# A helical minibinder against a DUF5666 domain-containing protein

The starting design was a 74-residue minibinder that laid its second and third helices against a DUF5666 domain-containing protein from Planctomycetia.

Target sequence: MASTRGLVRVGAALATALAVVMGSAFADEIFGVITKVDPAARKITVVEKKTDKESVLEVADDALFVTPKDEAGSKVDLKKLEDRIAKAKERNANSKGITAKVTHDGGKVSKIEAVAKKKAAAPAE

Starting design: SFAAVMRMVEGMSDEEAEDFAAYLDIIINDLEDEIKKAPKGSPEQKELKKEFKEVEEFFPLFLKAMEEKKAANQ

Predicted starting complex, target first:
């Protein structure tokens, strides 16, 4: 093993790198409205409800789409998601798209949960 | 009836009504997907189609009630 100082610095750098990787594993959440889908680019546009901040996020190939009737989730189908947005606007002229909680790590979406509120009324155990 | 839907909307805040409209849209899409997954002609699929029809008929009444409440409050 290197000297104590060298080991500590290497350990801190590795811990920082591991924290960055582990931070990606603890993924960020955006609660907002998915307003646009680009299936060819595999991108979605999300507007966060609290801030009105717009984010354009890439969707991972194995990202899951979760709904109240499909709690286990299914692989995201971006063409189908785009169709849901179009239908939402047809049903409701005031709709901007699909309300969802979007989980991503470093701008790459791993899960989309179609939910009307930021937190469920009763958290799952 | 529309009168019952109006009473429901009048008992909600604007935010609660918007959230419920978003929820109803999610449920309509969910039911469409579950109908497609269910075996064709099965009792399960028939039950899902019935539920879908009920929500699909209710949703425009709810939206209309929201618009009428907004117009009354302007």
């Amino acid at each position: 093993m290197a000297s104590t100082r060298g080991l500590v610095r290497v350990g801190a750098a590795l811990a920082t790198a591991l924290a960055v990787v582990m931070g990606s594993a603890f993924a960020d959440e955006i609660f907002g409205v998915i307003t646009k889908v680009d299936p060819a680019a595999r991108k979605i546009t999300v507007v966060e409800k609290k801030t009105d901040k717009e984010s354009v996020l890439e969707v991972a190939d194995d990202a899951l789409f979760v709904t109240p009737k499909d709690e286990a989730g299914s692989k995201v189908d971006l063409k189908k998601l785009e169709d849901r947005i179009a239908k939402a606007k047809e049903r409701n002229a005031n709709s901007k798209g699909i309300t969802a909680k979007v989980t991503h790590d470093g701008g790459k979406v791993s899960k989309i949960e179609a939910v009307a509120k930021k937190k469920a009324a009763a958290p799952a155990e | 009836s529309f009168a019952a839907v109006m009473r429901m909307v009048e008992g909600m805040s604007d935010e609660e009504a918007e959230d419920f409209a978003a929820y109803l849209d999610i449920i309509i899409n969910d039911l469409e997907d579950e109908i497609k997954k269910a075996p064709k002609g099965s009792p399960e699929q028939k039950e899902l189609k019935k539920e879908f029809k009920e929500v699909e008929e209710f949703f425009p009444l709810f939206l209309k009630a929201m618009e009428e409440k907004k117009a009354a409050n302007q």

Helix 2 supplied most of the interface. Its D25, E32 and D33 formed salt bridges along a basic target helix bearing K80, R84, K87 and R91, while its I26, I27, D30, L31 and E34 met the target loop T67–K69. Near the start of helix 2, D19 paired with target K49. From helix 3, E51, F59, L63 and E67 reached target K69, R91, N92 and N94, respectively.

All structures and effects described here came from computation, not from experiment. Each mutant was built from and compared with the baseline, the best design up to that point. Residues belong to the binder unless marked as the target's.

## The K69 loop and helix 3

The mutant L31P/E34D ranked far lower than the starting design. Both original side chains had rested against target K69, but the mutant could not be placed reliably on the target. Proline lacks the backbone NH needed within a helix, so it probably distorted helix 2, although the shorter acid at position 34 may have contributed.

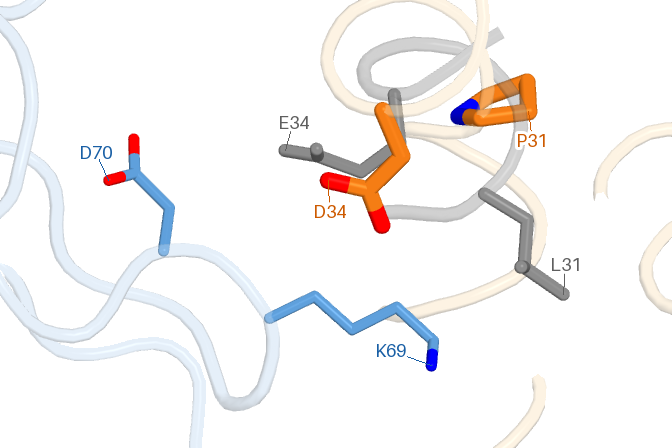
L31P/E34D overlaid on the baseline pose near target K69 and D70, with old side chains in gray, new ones in orange and target residues in blue. Dashes in these pictures mark polar contacts in a single prediction; a bond that most other predictions lack is treated as absent in the text.

Predicted binding was weaker for I27L/L31G/E34Q. Q34 still lay against target K69, but L27 lost the packing on target P68, and G31 had no side chain with which to reach target K69. Reduced packing and glycine's flexibility in a helix were both plausible causes.

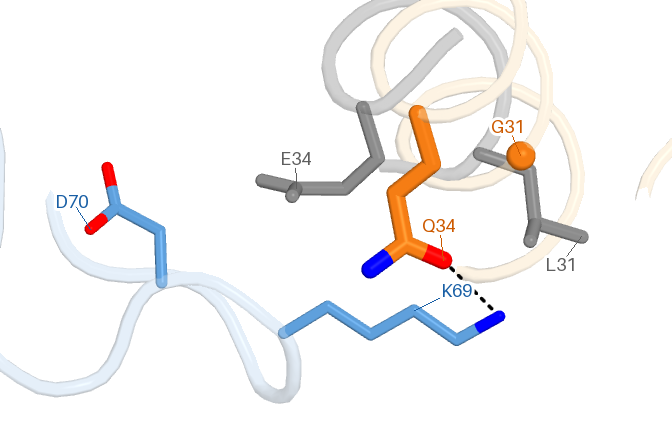
L31G and E34Q beside target K69 and D70.

L63E, in helix 3, ranked far lower. Leucine had packed against target N92, and with glutamate no dependable complex emerged. The position appeared to need a nonpolar side chain, perhaps because a charge was costly to bury against the target or between the binder's own helices.

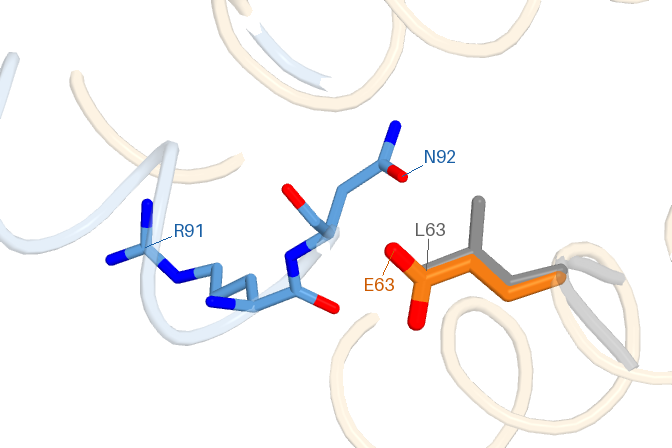
L63E overlaid on the baseline pose near target R91 and N92.

D30N weakened predicted binding. Asparagine kept the hydrogen bond to target T67 but lost the one to the backbone of target K69, and I27, L31 and E34 no longer packed on the loop. A carboxylate accepts hydrogen bonds through both oxygens, which may have let aspartate hold this loop better than the similarly sized amide.

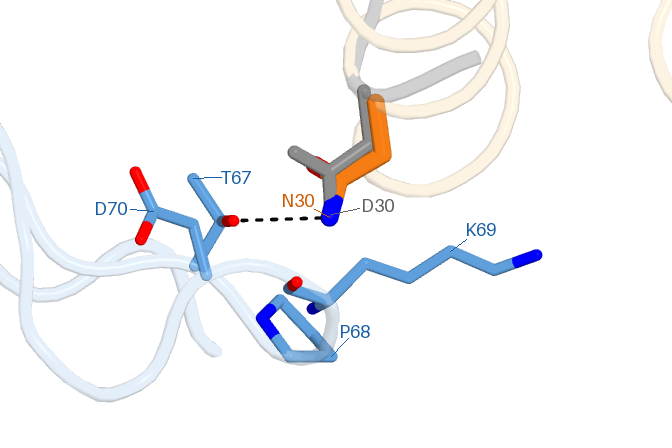
D30N beside target T67, P68, K69 and D70.

K50Q/E57T left the ranking essentially unchanged and was not kept. Neither helix 3 position made lasting contact with the target before or after substitution, which probably explained the tolerance.

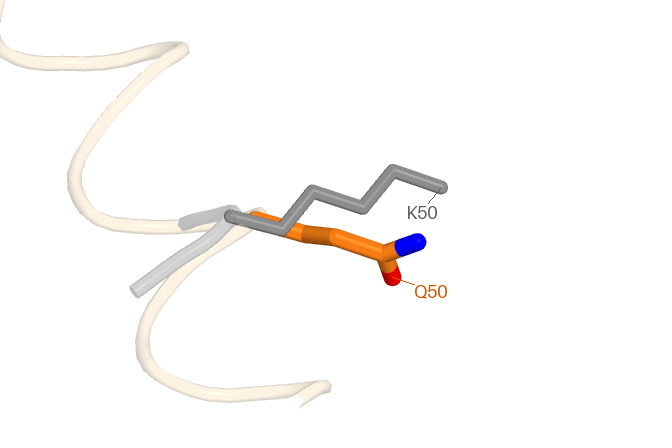
K50Q, with no target residue near enough to be drawn.

The charge reversal K37E also ranked about level with the baseline and was set aside. K37, on helix 2, had only grazed target D70, whereas E37 formed a salt bridge with target K69. Meanwhile, that lysine lost its bridge to E51 and its packing with L31, so the gain and losses may have cancelled.

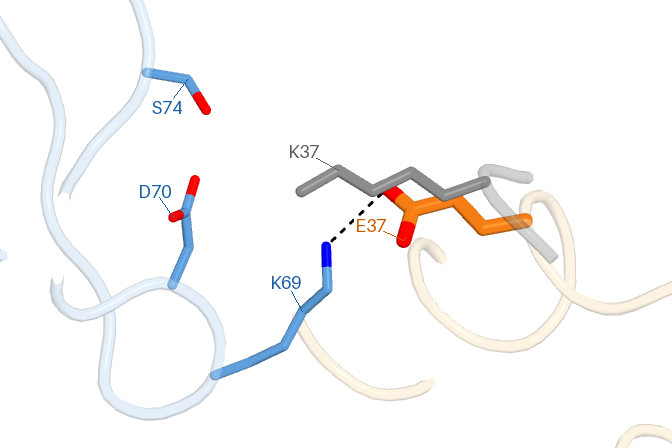
K37E with target K69, D70 and S74.

With I28K/E34K, predicted binding was much weaker. K28 gave up the packing on target R91, although K34 hydrogen-bonded to the backbone of target K69. The binder shifted, E15 paired with target K117, and the salt bridges from D19 to target K49 and from D25 to target R91 broke. Adding positive charge opposite an already basic surface was the likely problem.

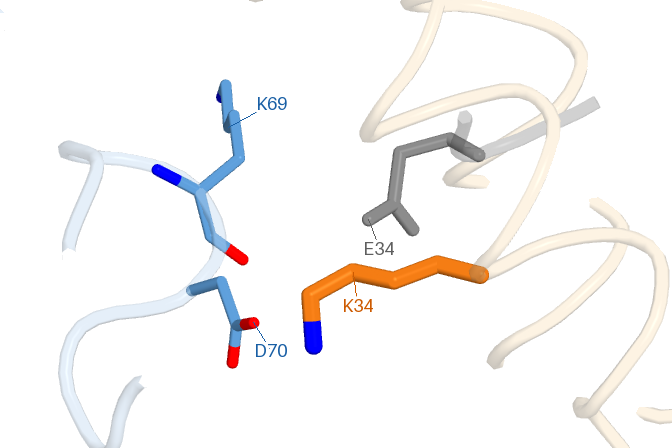
E34K beside target K69 and D70.

E51W ranked lower. The helix 3 glutamate had paired with target K69, but tryptophan found no steady partner, and L31 and E34 also slipped off that lysine. K37E had lost the same bridge without penalty while supplying a replacement, which suggested that target K69 favored having an acid nearby.

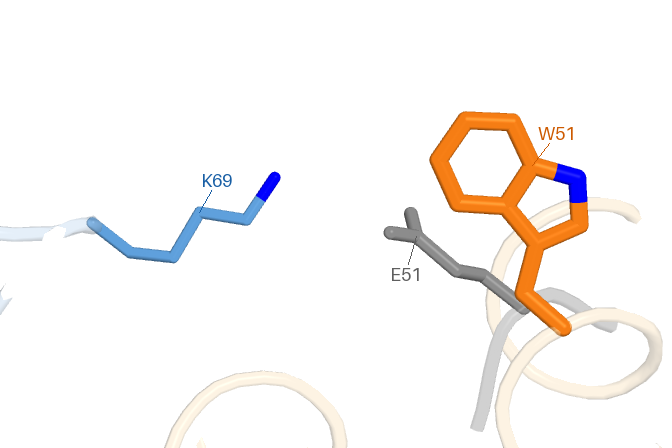
E51W and target K69.

## The target's basic helix

E32F/E34K/E67L ranked far below the baseline and gave no reliable bound arrangement. E32 had bridged target K87 and R91, E34 had lain against target K69, and E67 had hydrogen-bonded to target N94. Removing these acids probably spoiled the charge match, but no one substitution could be singled out.

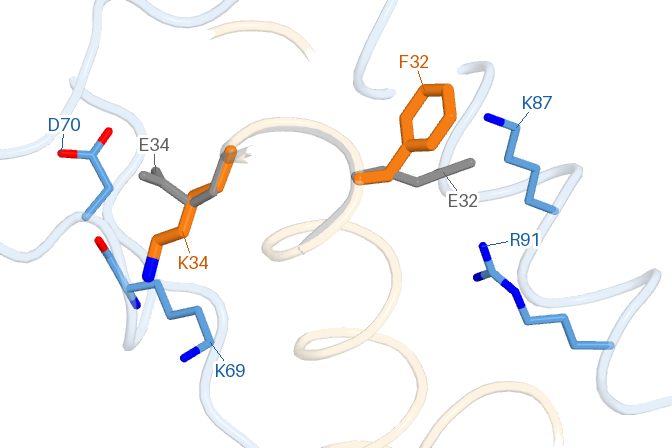
E32F and E34K overlaid on the baseline pose near target K69, D70, K87 and R91.

Predicted binding was also far weaker for I28F/L31T/F59I. I59 preserved the packing on target R91, but F28 only brushed that arginine and T31 scarcely reached target K69. The binder moved, bringing D19 to target T99 and taking I26 off target P68 and V115. Reshaping these nonpolar positions together may have altered how the helices fitted each other and the target.

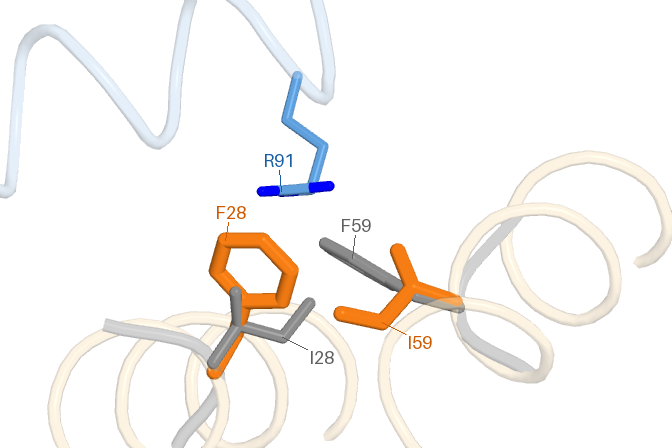
I28F and F59I around target R91, with the baseline binder overlaid on the new pose.

I26N/I28L/N29Y ranked higher and replaced the starting design as the baseline. N26 retained packing on target P68 and A114 and added hydrogen bonds to target R84 and the backbone of target A114. L28 leaned on target R91, as isoleucine had. Y29 exchanged a hydrogen bond to target R91 for one to target D83 and stretched along target K80, R84 and K87.

The pose shifted, breaking the salt bridges from E32 to target K87 and from D33 to target R84. The new hydrogen bonds and packing apparently outweighed those losses, though each substitution's share was unknown.

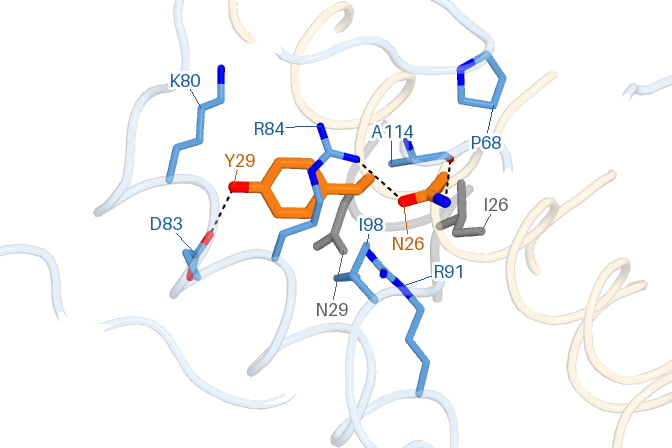
I26N and N29Y among target P68, K80, D83, R84, R91 and A114.

Against this new baseline, Y29F/E34Q/F59L made little difference to predicted binding and was not retained. Lacking the hydroxyl, F29 lost the bond to target D83 and settled among target R84, K87, A88, R91 and I98. Q34 packed on target K69, while L59 hardly met target R91. In the shifted pose, D33 regained target R84 but Y23 and I27 left target P68, in what seemed an even trade.

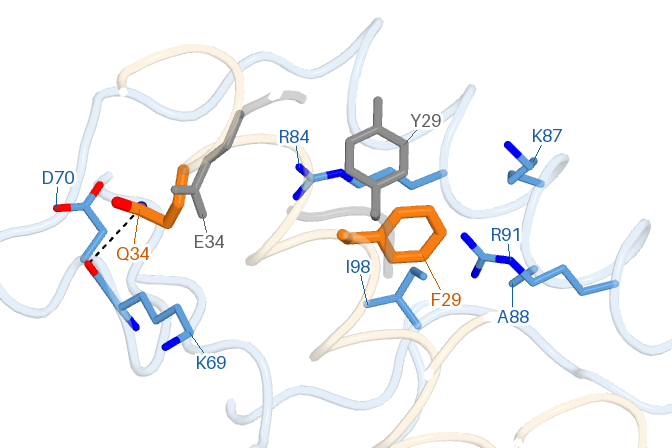
Y29F and E34Q with target K69, R84, K87, A88, R91 and I98.

N26P/Y29D ranked lower. P26 still touched target P68 and A114 but could not make asparagine's hydrogen bonds. D29 replaced tyrosine's broad packing with salt bridges to target R84 and R91, while E32 lost its bridge to the latter. The new charge pairs presumably could not offset these losses and a proline within helix 2.

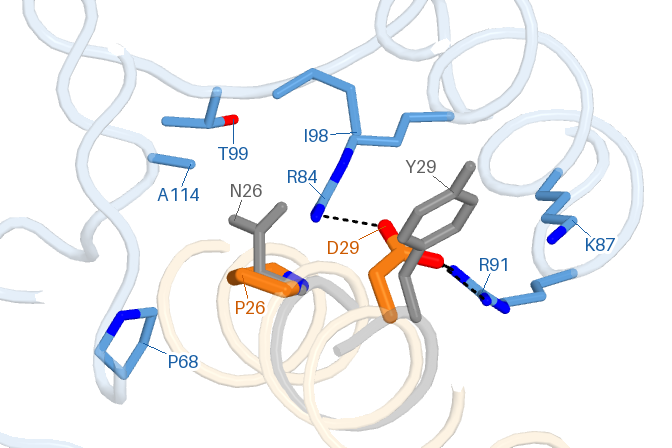
N26P/Y29D with target P68, R84, R91 and A114.

F20Y/Y29S strengthened predicted binding and became the baseline. Position 20 moved its packing from target A122 to target K119. The small S29 sat against target R84 and hydrogen-bonded to target R91, much as the original asparagine had. As the binder shifted, Y23 met target A116, N26 bonded to the backbone of target T99, and D33 paired with target R84. A large ring at position 29 was thus dispensable, although either substitution could have produced the gain.

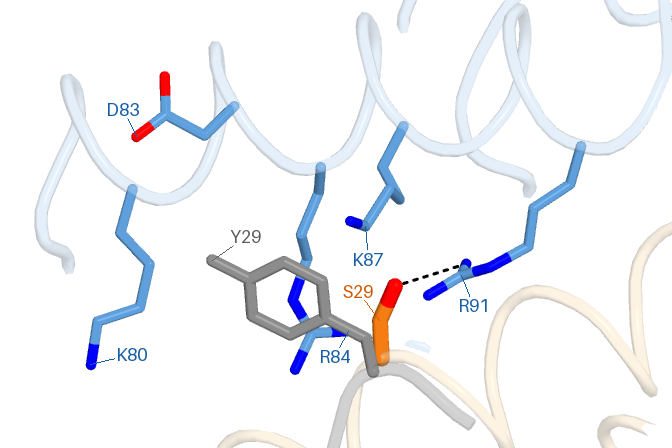
Y29S facing target K80, D83, R84, K87 and R91.

D25E ranked below the updated baseline. Glutamate kept aspartate's packing on target A88 and salt bridge with target R91, and also packed against that arginine. Elsewhere, packing was gained while K37 lost a bridge to target D70. These contacts did not clearly explain the decline.

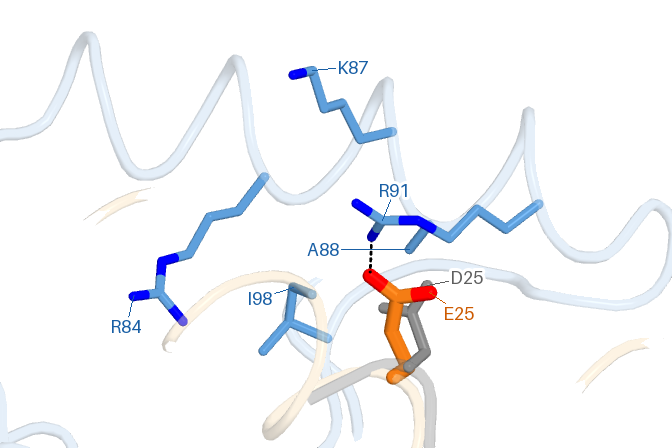
D25E near target R84, K87, A88, R91 and I98.

Predicted binding held roughly steady with F59Y, so phenylalanine stayed. Either ring lay against target R91, suggesting that the hydroxyl added little. Y23 and I27 returned to target P68, but N26 and K37 lost their links to target T99 and D70, respectively.

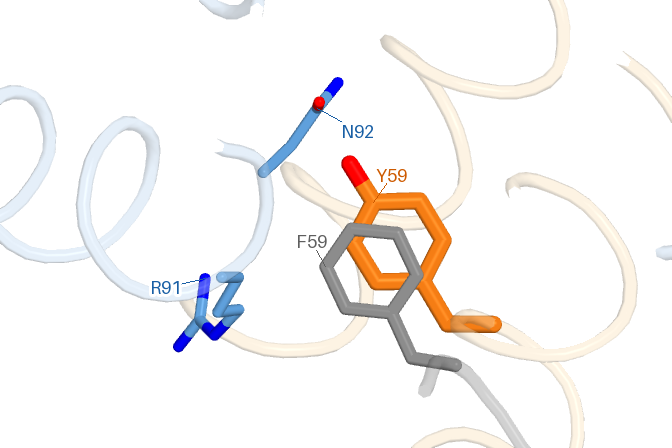
F59Y beside target R91 and N92.

## The start and middle of helix 2

E15N/E16Y/S29V ranked far lower, and its position on the target was uncertain. In the baseline, E15 had only skimmed target K49, E16 had lacked a steady partner, and S29 had hydrogen-bonded to target R91. Valine's branched side chain suits helices poorly and may have crowded this site, but the loss of two negative charges could also have mattered.

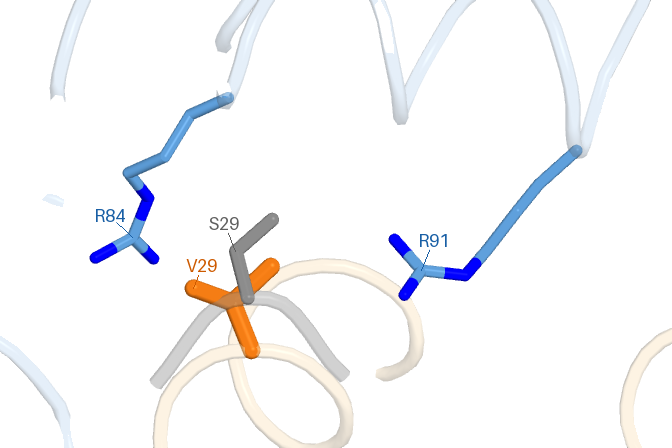
S29V overlaid on the baseline pose near target R84 and R91.

E16A/D30E gave much weaker predicted binding. A16 made only glancing contact with target A120. In this baseline, D30 had packed on target T67 and paired with target R84; E30 lost that salt bridge and hydrogen-bonded to target T67 and the backbone of target K69. K37 also parted from target D70. The longer acid may have fitted poorly, although this mutant, like the preceding one, also removed the charge of E16.

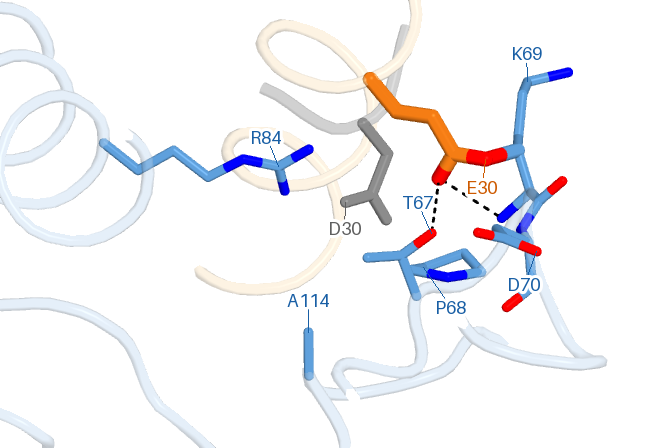
D30E among target T67, P68, K69, D70, R84 and A114.

D19L ranked higher and was carried forward. Aspartate had paired with target K49 and rested on target K117, whereas leucine packed against target L14 and F31. The binder shifted so that Y23, N26 and I27 gathered on target P68, giving up the bond from N26 to target T99 and the bridge from K37 to target D70. Covering a hydrophobic patch, with the accompanying repacking, appeared to be worth more than the polar contacts surrendered.

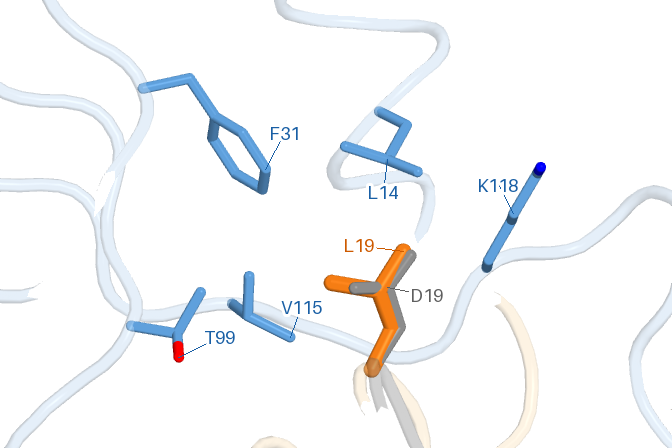
D19L near target L14, F31, T99, V115 and K118, with the previous binder overlaid on the new pose.

## The interface as a whole

The best design overall carried D19L/F20Y/I26N/I28L/N29S. It ranked far higher than the starting design, and its interface was predicted with confidence.

Final sequence: SFAAVMRMVEGMSDEEAELYAAYLDNILSDLEDEIKKAPKGSPEQKELKKEFKEVEEFFPLFLKAMEEKKAANQ

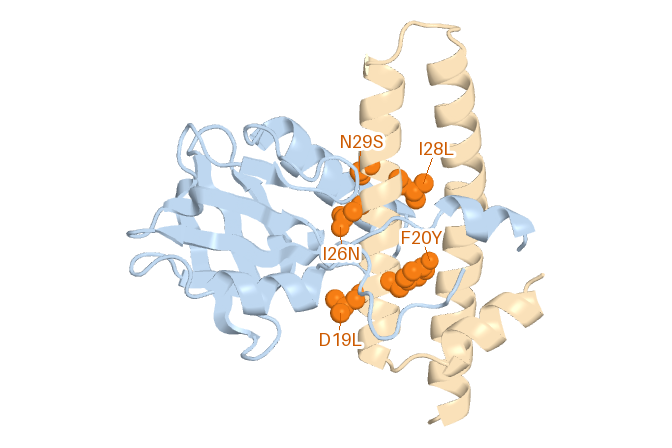
The final complex, with the target in pale blue, the binder in pale orange and side chains that differ from the start as orange spheres.

The predictions favored an acidic face toward the target's basic residues: D25 and E32 at target R91 and, for E32, K87; D30 and D33 at target R84; and E34 and E51 at target K69. Charge alone was not enough, since aspartate outranked glutamate at position 25. Aspartate was also preferred at position 30, where it hydrogen-bonded to the target loop. Among these acids, the best design placed compact polar residues, with N26 bonding to the backbone of target V115 and S29 to target R91, although neither was tested alone.

Nonpolar packing completed the favored pattern: L19 on target L14 and F31, Y23 and I27 on target P68, L31 on target K69, and L28 with either phenylalanine or tyrosine at position 59 on target R91. Further along helix 3, L63 covered target N92 and the polar E67 bonded to target N94. The predictions disfavored an acid at position 63 and tryptophan at position 51. On the less direct evidence of combined substitutions, they also argued against proline or glycine within helix 2, added lysines opposite the basic surface, and the removal of several acids at once.